User: The target is a GGDEF domain-containing protein from Aeromonas, possibly just one domain of it: MPYYLFAPSLTGLFNRNHGKALLSEAYSFTLSREESMSLILCDIDHFKQINDSFGHPVGDQILAQVSGLLRKSVRGNDRIIRWGGEEFLILLENCTDMVAAELAERLRLRIASEQFQNVGKVTVSLGVASLFQKESLEQLISRCDEALYKSKRNLITHDPQPASRADMASE

The starting binder is a nanobody: DVQLQESGGGLVQAGGSLRLSCAASGSILNFFITGWWRQAPGKEREFVARILMRDDITLADSVKGRFTISIDSAENTLALQMNRLKPEDTAVYYCFAENSRIYWGQGTQVTVSS

The two are predicted to dock like this:
């Protein structure tokens, strides 16, 4: 498995293949330390329409601006991965589902309130999932994908733990 | 492990000001959420203020317009500037920091006299 063919792009983000290696390392580390980890998938709404209407150079500017907003909204060691053409995966080690959900909502609002040159307003849809018990990394990613899919129908979705959050908040 | 230590509490007259500081054993920027809660005698702990990731500030309604929360990254401290203090602000003030766990300081007493 050849590990790295390139440095991060001009935006400083890892591609999907390098991101999978980072996810695997974080997953193994989280299990060994009995800690938590969370994922946020972020997808730019109507990105094809933006490219069709304004051209790919403007679409690239949107991607760069969104990646900058994401980077300033996470810790220095958190990983942001370009998961697809208009999708970003945010890897948050040592992060509960409650914190991840708050961060995702803040990201959604921050991006929605930003002015994007030429385009004006841009919105994102987000899915959140946090490692639950000993599920596989693939199951965790799948839950995050499903949360993102549901958010595109409902605008806001996360996949919370089954346990009551109210009973745990004061500990 | 993570240790938080508050300072700056004390006795002040109503209308006065105090500045609380919270020092962290590691970098304060390594936490998603940092902030302050307070507990008055005989009452439950009450939220005061927090910062989510450096600049997303939430203040309790009871202190909005009077208190300011900030991070000084150069000094590695979380600060709470408390202005126009009232007797009902009298409490032990606790610093907190949160990642997967919530870490609490020992608390610092603030007493506001009439």
């Amino acid at each position: 498995m050849p590990y790295y063919l390139f440095a991060p792009s001009l935006t400083g983000l890892f591609n999907r293949n390098h991101g999978k290696a980072l996810l695997s390392e974080a997953y193994s580390f989280t299990l060994s330390r009995e800690e938590s980890m969370s994922l946020i998938l972020c997808d730019i709404d109507h990105f094809k329409q933006i490219n069709d209407s304004f051209g790919h150079p403007v679409g690239d500017q949107i991607l760069a601006q969104v990646s900058g907003l994401l980077r300033k909204s996470v810790r220095g060691n958190d990983r942001i991965i370009r998961w697809g053409g208009e999708e970003f995966l945010i890897l948050l080690e040592n992060c509960t589902d409650m914190v991840a959900a708050e961060l995702a909502e803040r990201l959604r609002l921050r991006i929605a309130s930003e002015q994007f040159q030429n385009v004006g307003k841009v919105t994102v849809s987000l899915g959140v999932a946090s490692l639950f018990q000993k599920e596989s990394l693939e199951q965790l990613i799948s839950r995050c994908d499903e949360a993102l899919y549901k958010s595109k129908r409902n605008l806001i979705t996360h996949d919370p733990q089954p346990a009551s959050r109210a009973d745990m908040a004061s500990e | 492990d993570v240790q938080l230590q508050e300072s700056g509490g004390g006795l002040v007259q109503a209308g006065g000001s105090l500045r609380l500081s919270c020092a962290a054993s590691g970098s304060i920027l390594n936490f998603f959420i940092t902030g302050w809660w307070r507990q008055a005698p005989g009452k439950e702990r009450e939220f005061v203020a927090r910062i989510l990731m450096r600049d997303d500030i939430t203040l309790a309604d009871s202190v909005k317009g009077r208190f300011t929360i900030s991070i000084d990254s150069a000094e590695n401290t979380l600060a709470l500037q408390m202005n126009r203090l009232k007797p009902e602000d009298t409490a032990v003030y606790y610093c907190f920091a949160e990642n997967s766990r919530i870490y609490w300081g020992q608390g610092t007493q603030v007493t506001v006299s009439s």

Where do they meet?

Advisor: The site combines target helices carrying K72, S73, V99, E102, L103, R106 and R110, a strand carrying L92 and E93, and loops including V74 to D78 and N94 to T96. The nanobody's CDR1 lies near target R75, CDR2 faces the helices, and CDR3 reaches target N94. Numbering is sequential along each chain, with no antibody scheme. Every structure here, and every gain, loss or lack of change, is a computed estimate rather than a measurement.

User: What does F32Y in the nanobody's CDR1 do?

Advisor: It is predicted to improve binding. F32 rests against target R75, L92, C95 and V99. Tyrosine keeps those contacts and adds hydrogen bonds to R75, D78 and the backbone of E93. Its hydroxyl probably satisfies polar groups bordering this hydrophobic patch. The mutant becomes the baseline, the design to beat.

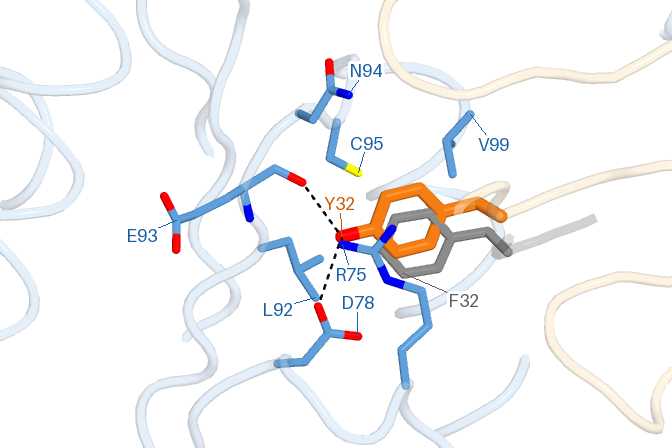
F32Y beside target R75, D78, L92 and E93, with the old side chain gray, the new one orange and target residues blue. Each close-up shows one of several predicted models, with close polar atoms joined by dashes; the text follows the consensus of the predictions, so the two can differ.

User: And D55Q in CDR2?

Advisor: The prediction is impaired binding. D55 forms salt bridges with target R106 and R110, whereas glutamine hydrogen-bonds to R106 and the backbone of K72. Neutral hydrogen bonds seem a poor exchange for a negative charge beside these arginines. D55 stays.

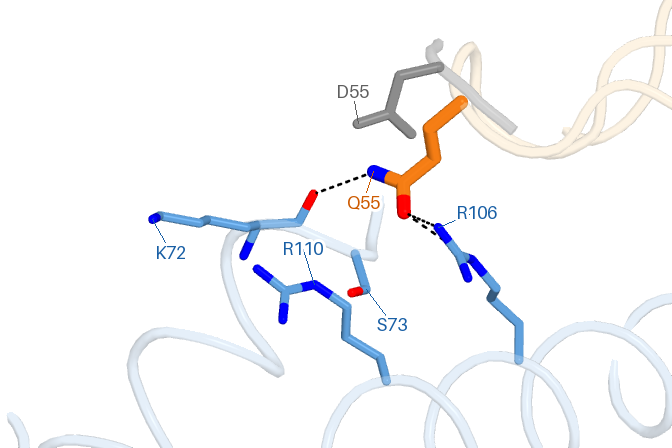
D55Q with target K72, S73, R106 and R110.

User: What about L29E and N30D together in CDR1?

Advisor: The pair is predicted to stabilize the complex, and both join the baseline. The contacts don't explain why. Position 29 only grazes target R75 before and after, position 30 trades a backbone hydrogen bond to R75 for a faint contact with N77, and binder D55 loses its bridge to target R106. Extra negative charge may suit this arginine-rich surface, but neither mutation can be credited alone.

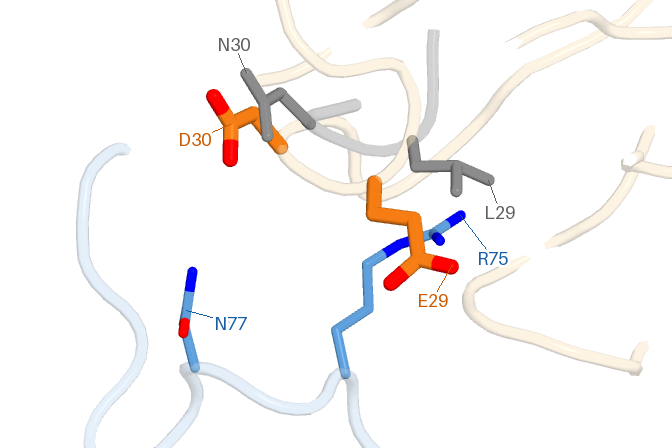
L29E and N30D near target R75 and N77.

User: How does E98Q in CDR3 fare?

Advisor: It is predicted to be harmful here. E98 packs against target V99, which glutamine hardly reaches. Binder Y32 loses its hydrogen bond to the target's E93 backbone, and binder M53 leaves target L103. New hydrogen bonds from CDR3 to target R75 and N94 apparently don't compensate, so E98 remains.

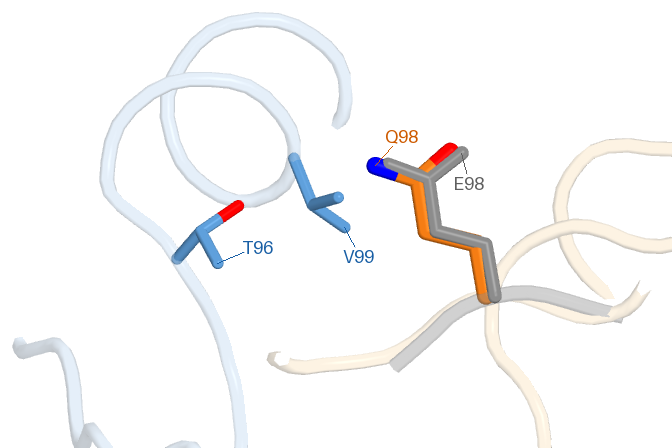
E98Q next to target T96 and V99.

User: And its neighbor, N99R?

Advisor: A large destabilization of the complex is predicted. Arginine keeps the asparagine's packing on target N94 and even adds a backbone hydrogen bond to T96, so the contacts give no clear cause. A long, positive side chain may be unwelcome near target R75. The baseline keeps N99.

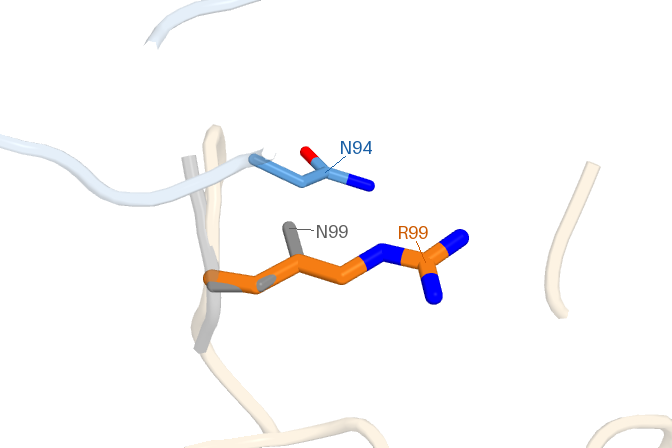
N99R at target N94, with the old binder laid onto the new pose.

User: What happens with M53V in CDR2?

Advisor: This one is predicted to be helpful and is carried forward. Valine touches the same target residues as methionine, V74, R75 and L103, while binder R54 gains packing on target K72. A compact, branched side chain may fill the spot with less flexibility to lose and let the loop settle.

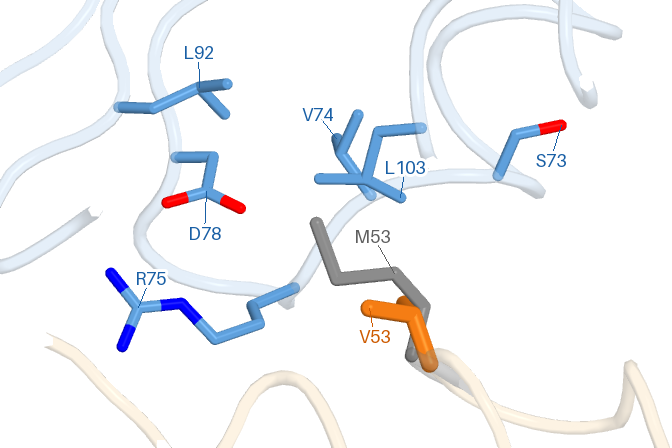
M53V among target S73, V74, R75 and L103.

User: What does Y32Q do?

Advisor: It is predicted to impair binding. Glutamine still meets target R75, C95 and V99, but gives up the tyrosine's hydrogen bonds and its packing on D78, L92 and L103. It probably covers the hydrophobic patch too poorly, even though binder D55 regains its bridge to target R106. Y32 stays.

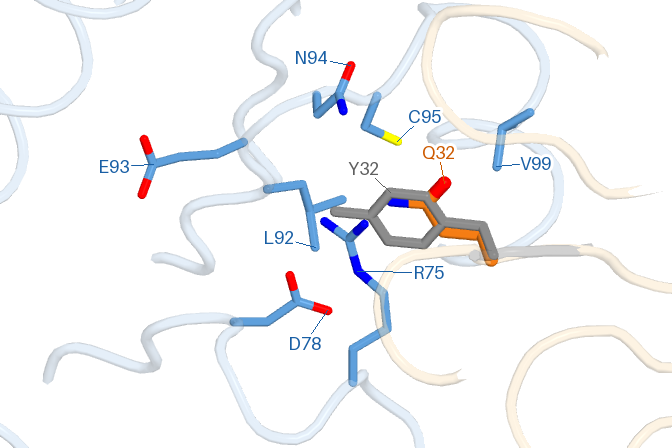
Y32Q with target R75, D78, L92, C95 and V99.

User: Is L52I in CDR2 any different from the baseline?

Advisor: Yes, it is predicted to destabilize the complex. Leucine lies against target E102, L103 and R106, and isoleucine misses L103. Binder V53 and R54 also lose packing on target R75 and K72, respectively. Branching closer to the backbone likely changes the fit of the loop, so leucine is retained.

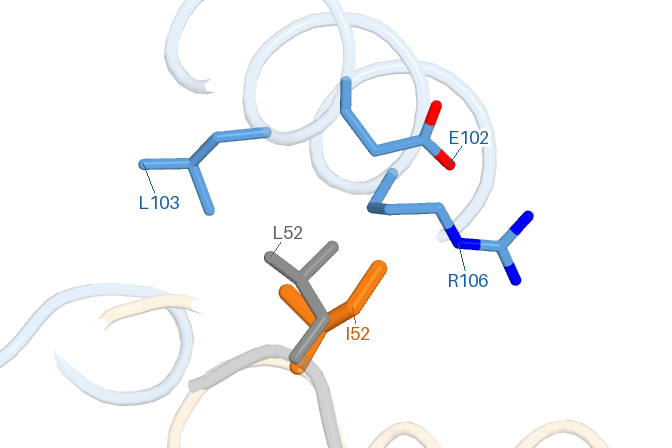
L52I facing target E102, L103 and R106.

User: Suppose Y32Q is combined with S100A in CDR3?

Advisor: The combination is predicted to be harmful and is dropped. Q32 sheds the same contacts as before. Alanine keeps the serine's packing and backbone pairing with target N94, but loses the side-chain hydrogen bond. Since Y32Q alone is already unfavorable, the cost of S100A is unclear.

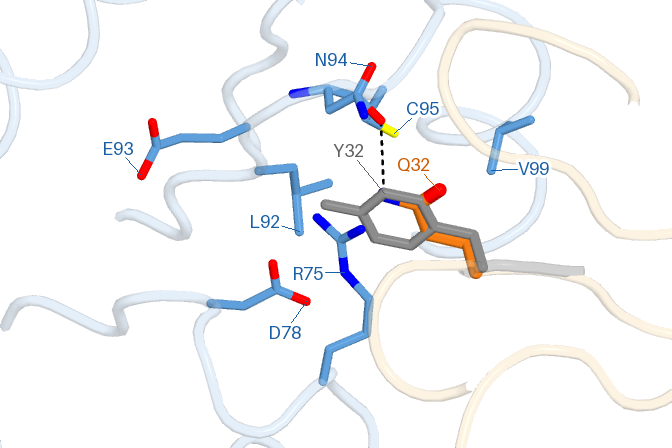
Y32Q amid target R75, D78, L92, N94 and V99.

User: And Y32R?

Advisor: Binding is predicted to be strongly impaired. Arginine forms a salt bridge with target D78 and keeps contact with L92, C95, V99 and the E93 backbone, but loses R75 and L103. Burying a positive charge beside target R75 plausibly costs more than the bridge returns. Tyrosine remains.

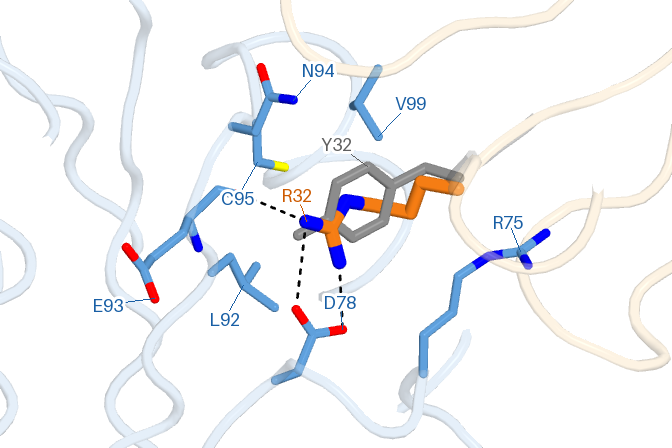
Y32R with target R75, D78, L92 and E93.

User: What about L52Q with V53L?

Advisor: Together they are predicted to destabilize the complex severely, and no reliable bound arrangement emerges. In the baseline, these CDR2 residues share contact with target L103. A polar group at 52 or extra bulk at 53 could spoil that fit, but the effects can't be separated. Neither is kept.

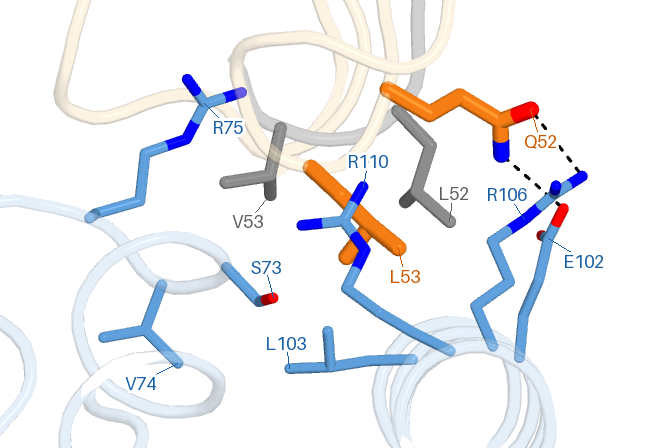
L52Q and V53L near target V74, R75, E102, L103 and R106.

User: How does E98Q behave now that the baseline has V53?

Advisor: This time it is predicted to be harmless, with no real gain, so E98 stays. Contact with target V99 again fades, and binder L52 loses packing on target R106. However, binder D55 bridges to target R106, and binder S100 adds hydrogen bonds to target S36 and N94. The effect may depend on how neighboring residues adjust.

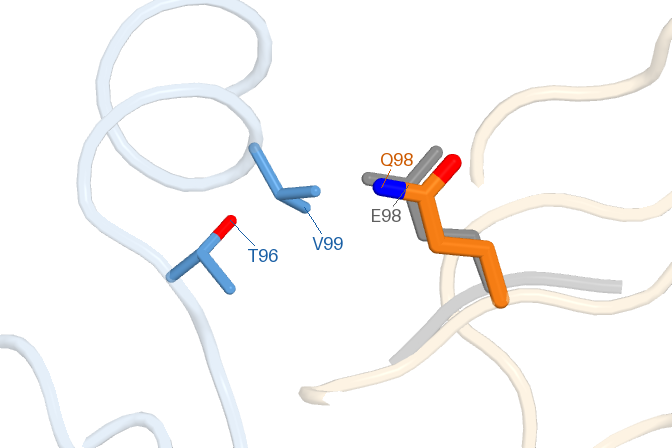
E98Q alongside target T96 and V99.

User: And Y32M together with R54G in CDR2?

Advisor: Predicted binding is essentially unchanged, and so is the baseline. Methionine lacks the tyrosine's hydrogen bonds but still packs on target R75, C95, V99 and L103. Glycine gives up the arginine's hydrogen bonds to the target's K72 and V74 backbone, while its own backbone bonds to R110. Hydrophobic bulk at 32 may be enough in this setting, though one mutation could be masking the other.

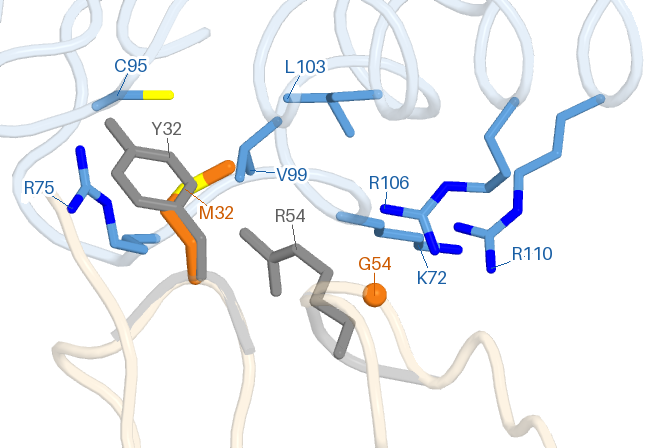
Y32M and R54G with target K72, R75, V99, L103 and R110, the old binder laid onto the new pose.

User: What comes of F31R in CDR1 plus R50A in CDR2?

Advisor: The pair is predicted to be very harmful and is discarded. The mutant has no trustworthy pose to inspect. F31 only brushes target R75, whereas R50 makes a salt bridge with target E102. Removing that bridge, placing a positive charge near R75, or both could be responsible.

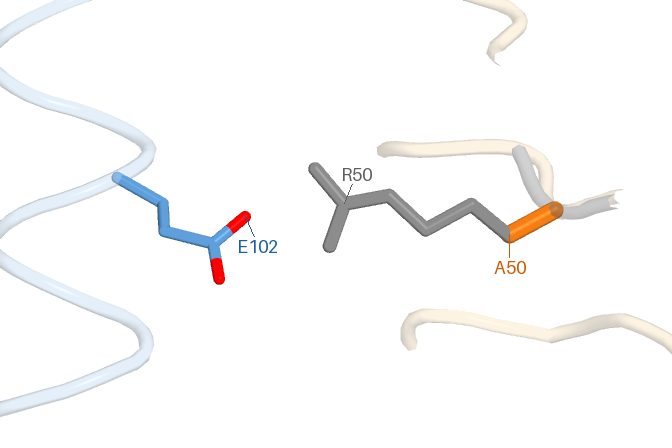
R50A opposite target E102, with the mutant laid onto the earlier design's pose.

User: How about Y32S?

Advisor: It is predicted to impair binding greatly, leaving the docking uncertain. Serine has a hydroxyl, but is probably too short to reach target D78 or cover L92, C95, V99 and L103 as tyrosine does. Y32 is kept.

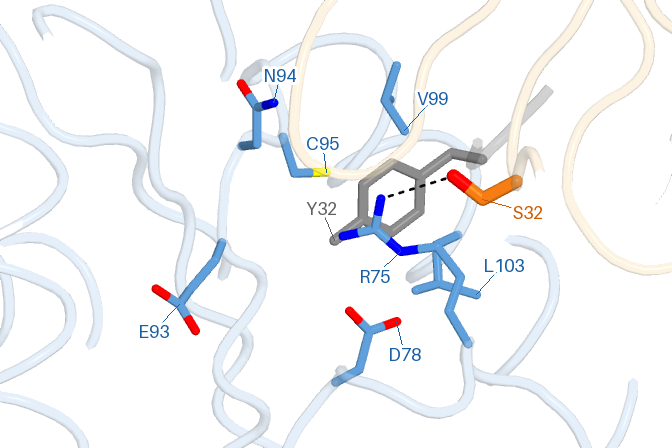
Y32S with target R75, D78, C95, V99 and L103.

User: And D55P with S100V?

Advisor: The complex is predicted to be far less stable, so neither is adopted. Proline loses the salt bridge to target R110 and may constrain CDR2. Valine keeps the backbone pairing with target N94 and adds packing on S36 and C95, but loses the serine's side-chain hydrogen bond. Binder Y32 and R54 also lose their bonds to the target backbone at E93 and K72, respectively. The lost charge echoes D55Q, though either mutation may contribute.

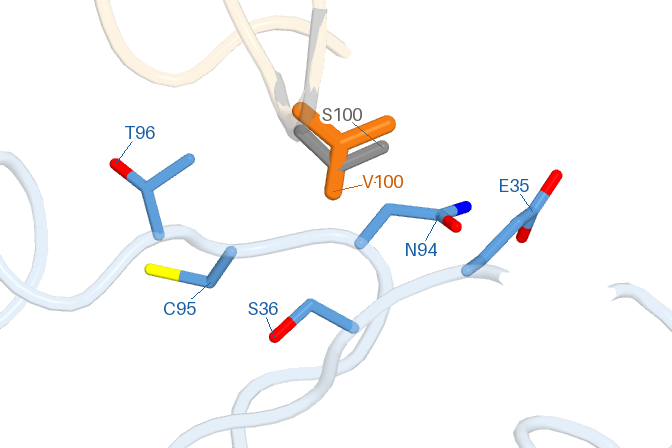
S100V near target E35, S36, N94, C95 and T96.

User: What does Y32K with N99I do?

Advisor: These are predicted to be highly harmful, with no dependable binding geometry, and the baseline stands. Lysine replaces the ring on the target's hydrophobic patch with a positive charge, recalling Y32R. Isoleucine replaces the polar residue against target N94. Their separate shares are unknown.

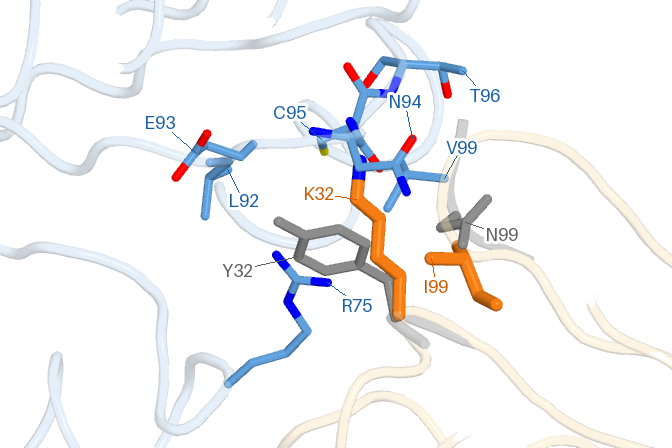
Y32K and N99I with target R75, L92, N94 and V99, the mutant laid onto the earlier design's pose.

User: And L52N?

Advisor: It is predicted to destabilize the complex sharply, and no convincing pose is found. Asparagine is smaller and more polar than leucine, so it probably cannot reproduce the packing on target L103 and the stems of E102 and R106. Together with L52I, this suggests that both shape and hydrophobicity matter here. L52 stays.

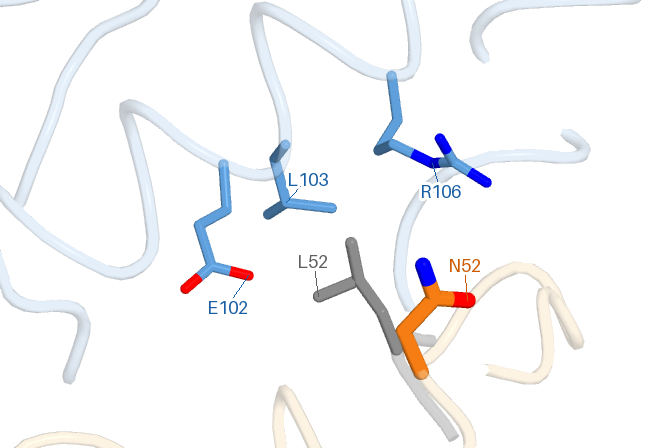
L52N by target E102, L103 and R106, with the mutant laid onto the earlier design's pose.

User: Which design comes out best overall?

Advisor: The one carrying L29E, N30D, F32Y and M53V. It is predicted to bind far better than the starting nanobody, with a confidently modelled interface in which binder D30 makes a backbone hydrogen bond to target R75.

Its sequence is: DVQLQESGGGLVQAGGSLRLSCAASGSIEDFYITGWWRQAPGKEREFVARILVRDDITLADSVKGRFTISIDSAENTLALQMNRLKPEDTAVYYCFAENSRIYWGQGTQVTVSS

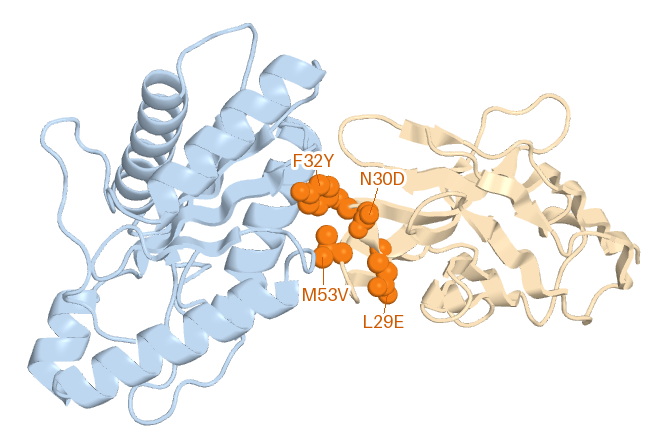
The whole final complex, with the target pale blue, the binder pale orange and the side chains that differ from the start as orange spheres.

User: So what does this target want from a binder?

Advisor: The predictions favor a large, uncharged residue at binder position 32, covering target C95, V99 and L103. Tyrosine also hydrogen-bonds to the surrounding R75, D78 and E93, while methionine holds level in combination with R54G. In CDR2, they favor leucine at 52 and compact valine at 53 around target L103.

They also favor complementary charges, with binder D55 facing target R110. The best design retains binder R50 against target E102 and binder D56 against target R106, although neither is tested alone. Acidic residues at binder positions 29 and 30 are favored as a pair. In CDR3, the preferred design keeps the small, polar N99 and S100 against target N94, while E98 matters less consistently.

The changes to avoid, on these predictions, are serine, glutamine or a positive charge at 32, a polar or differently branched residue at 52, removal of the charge at 55, and arginine at 99.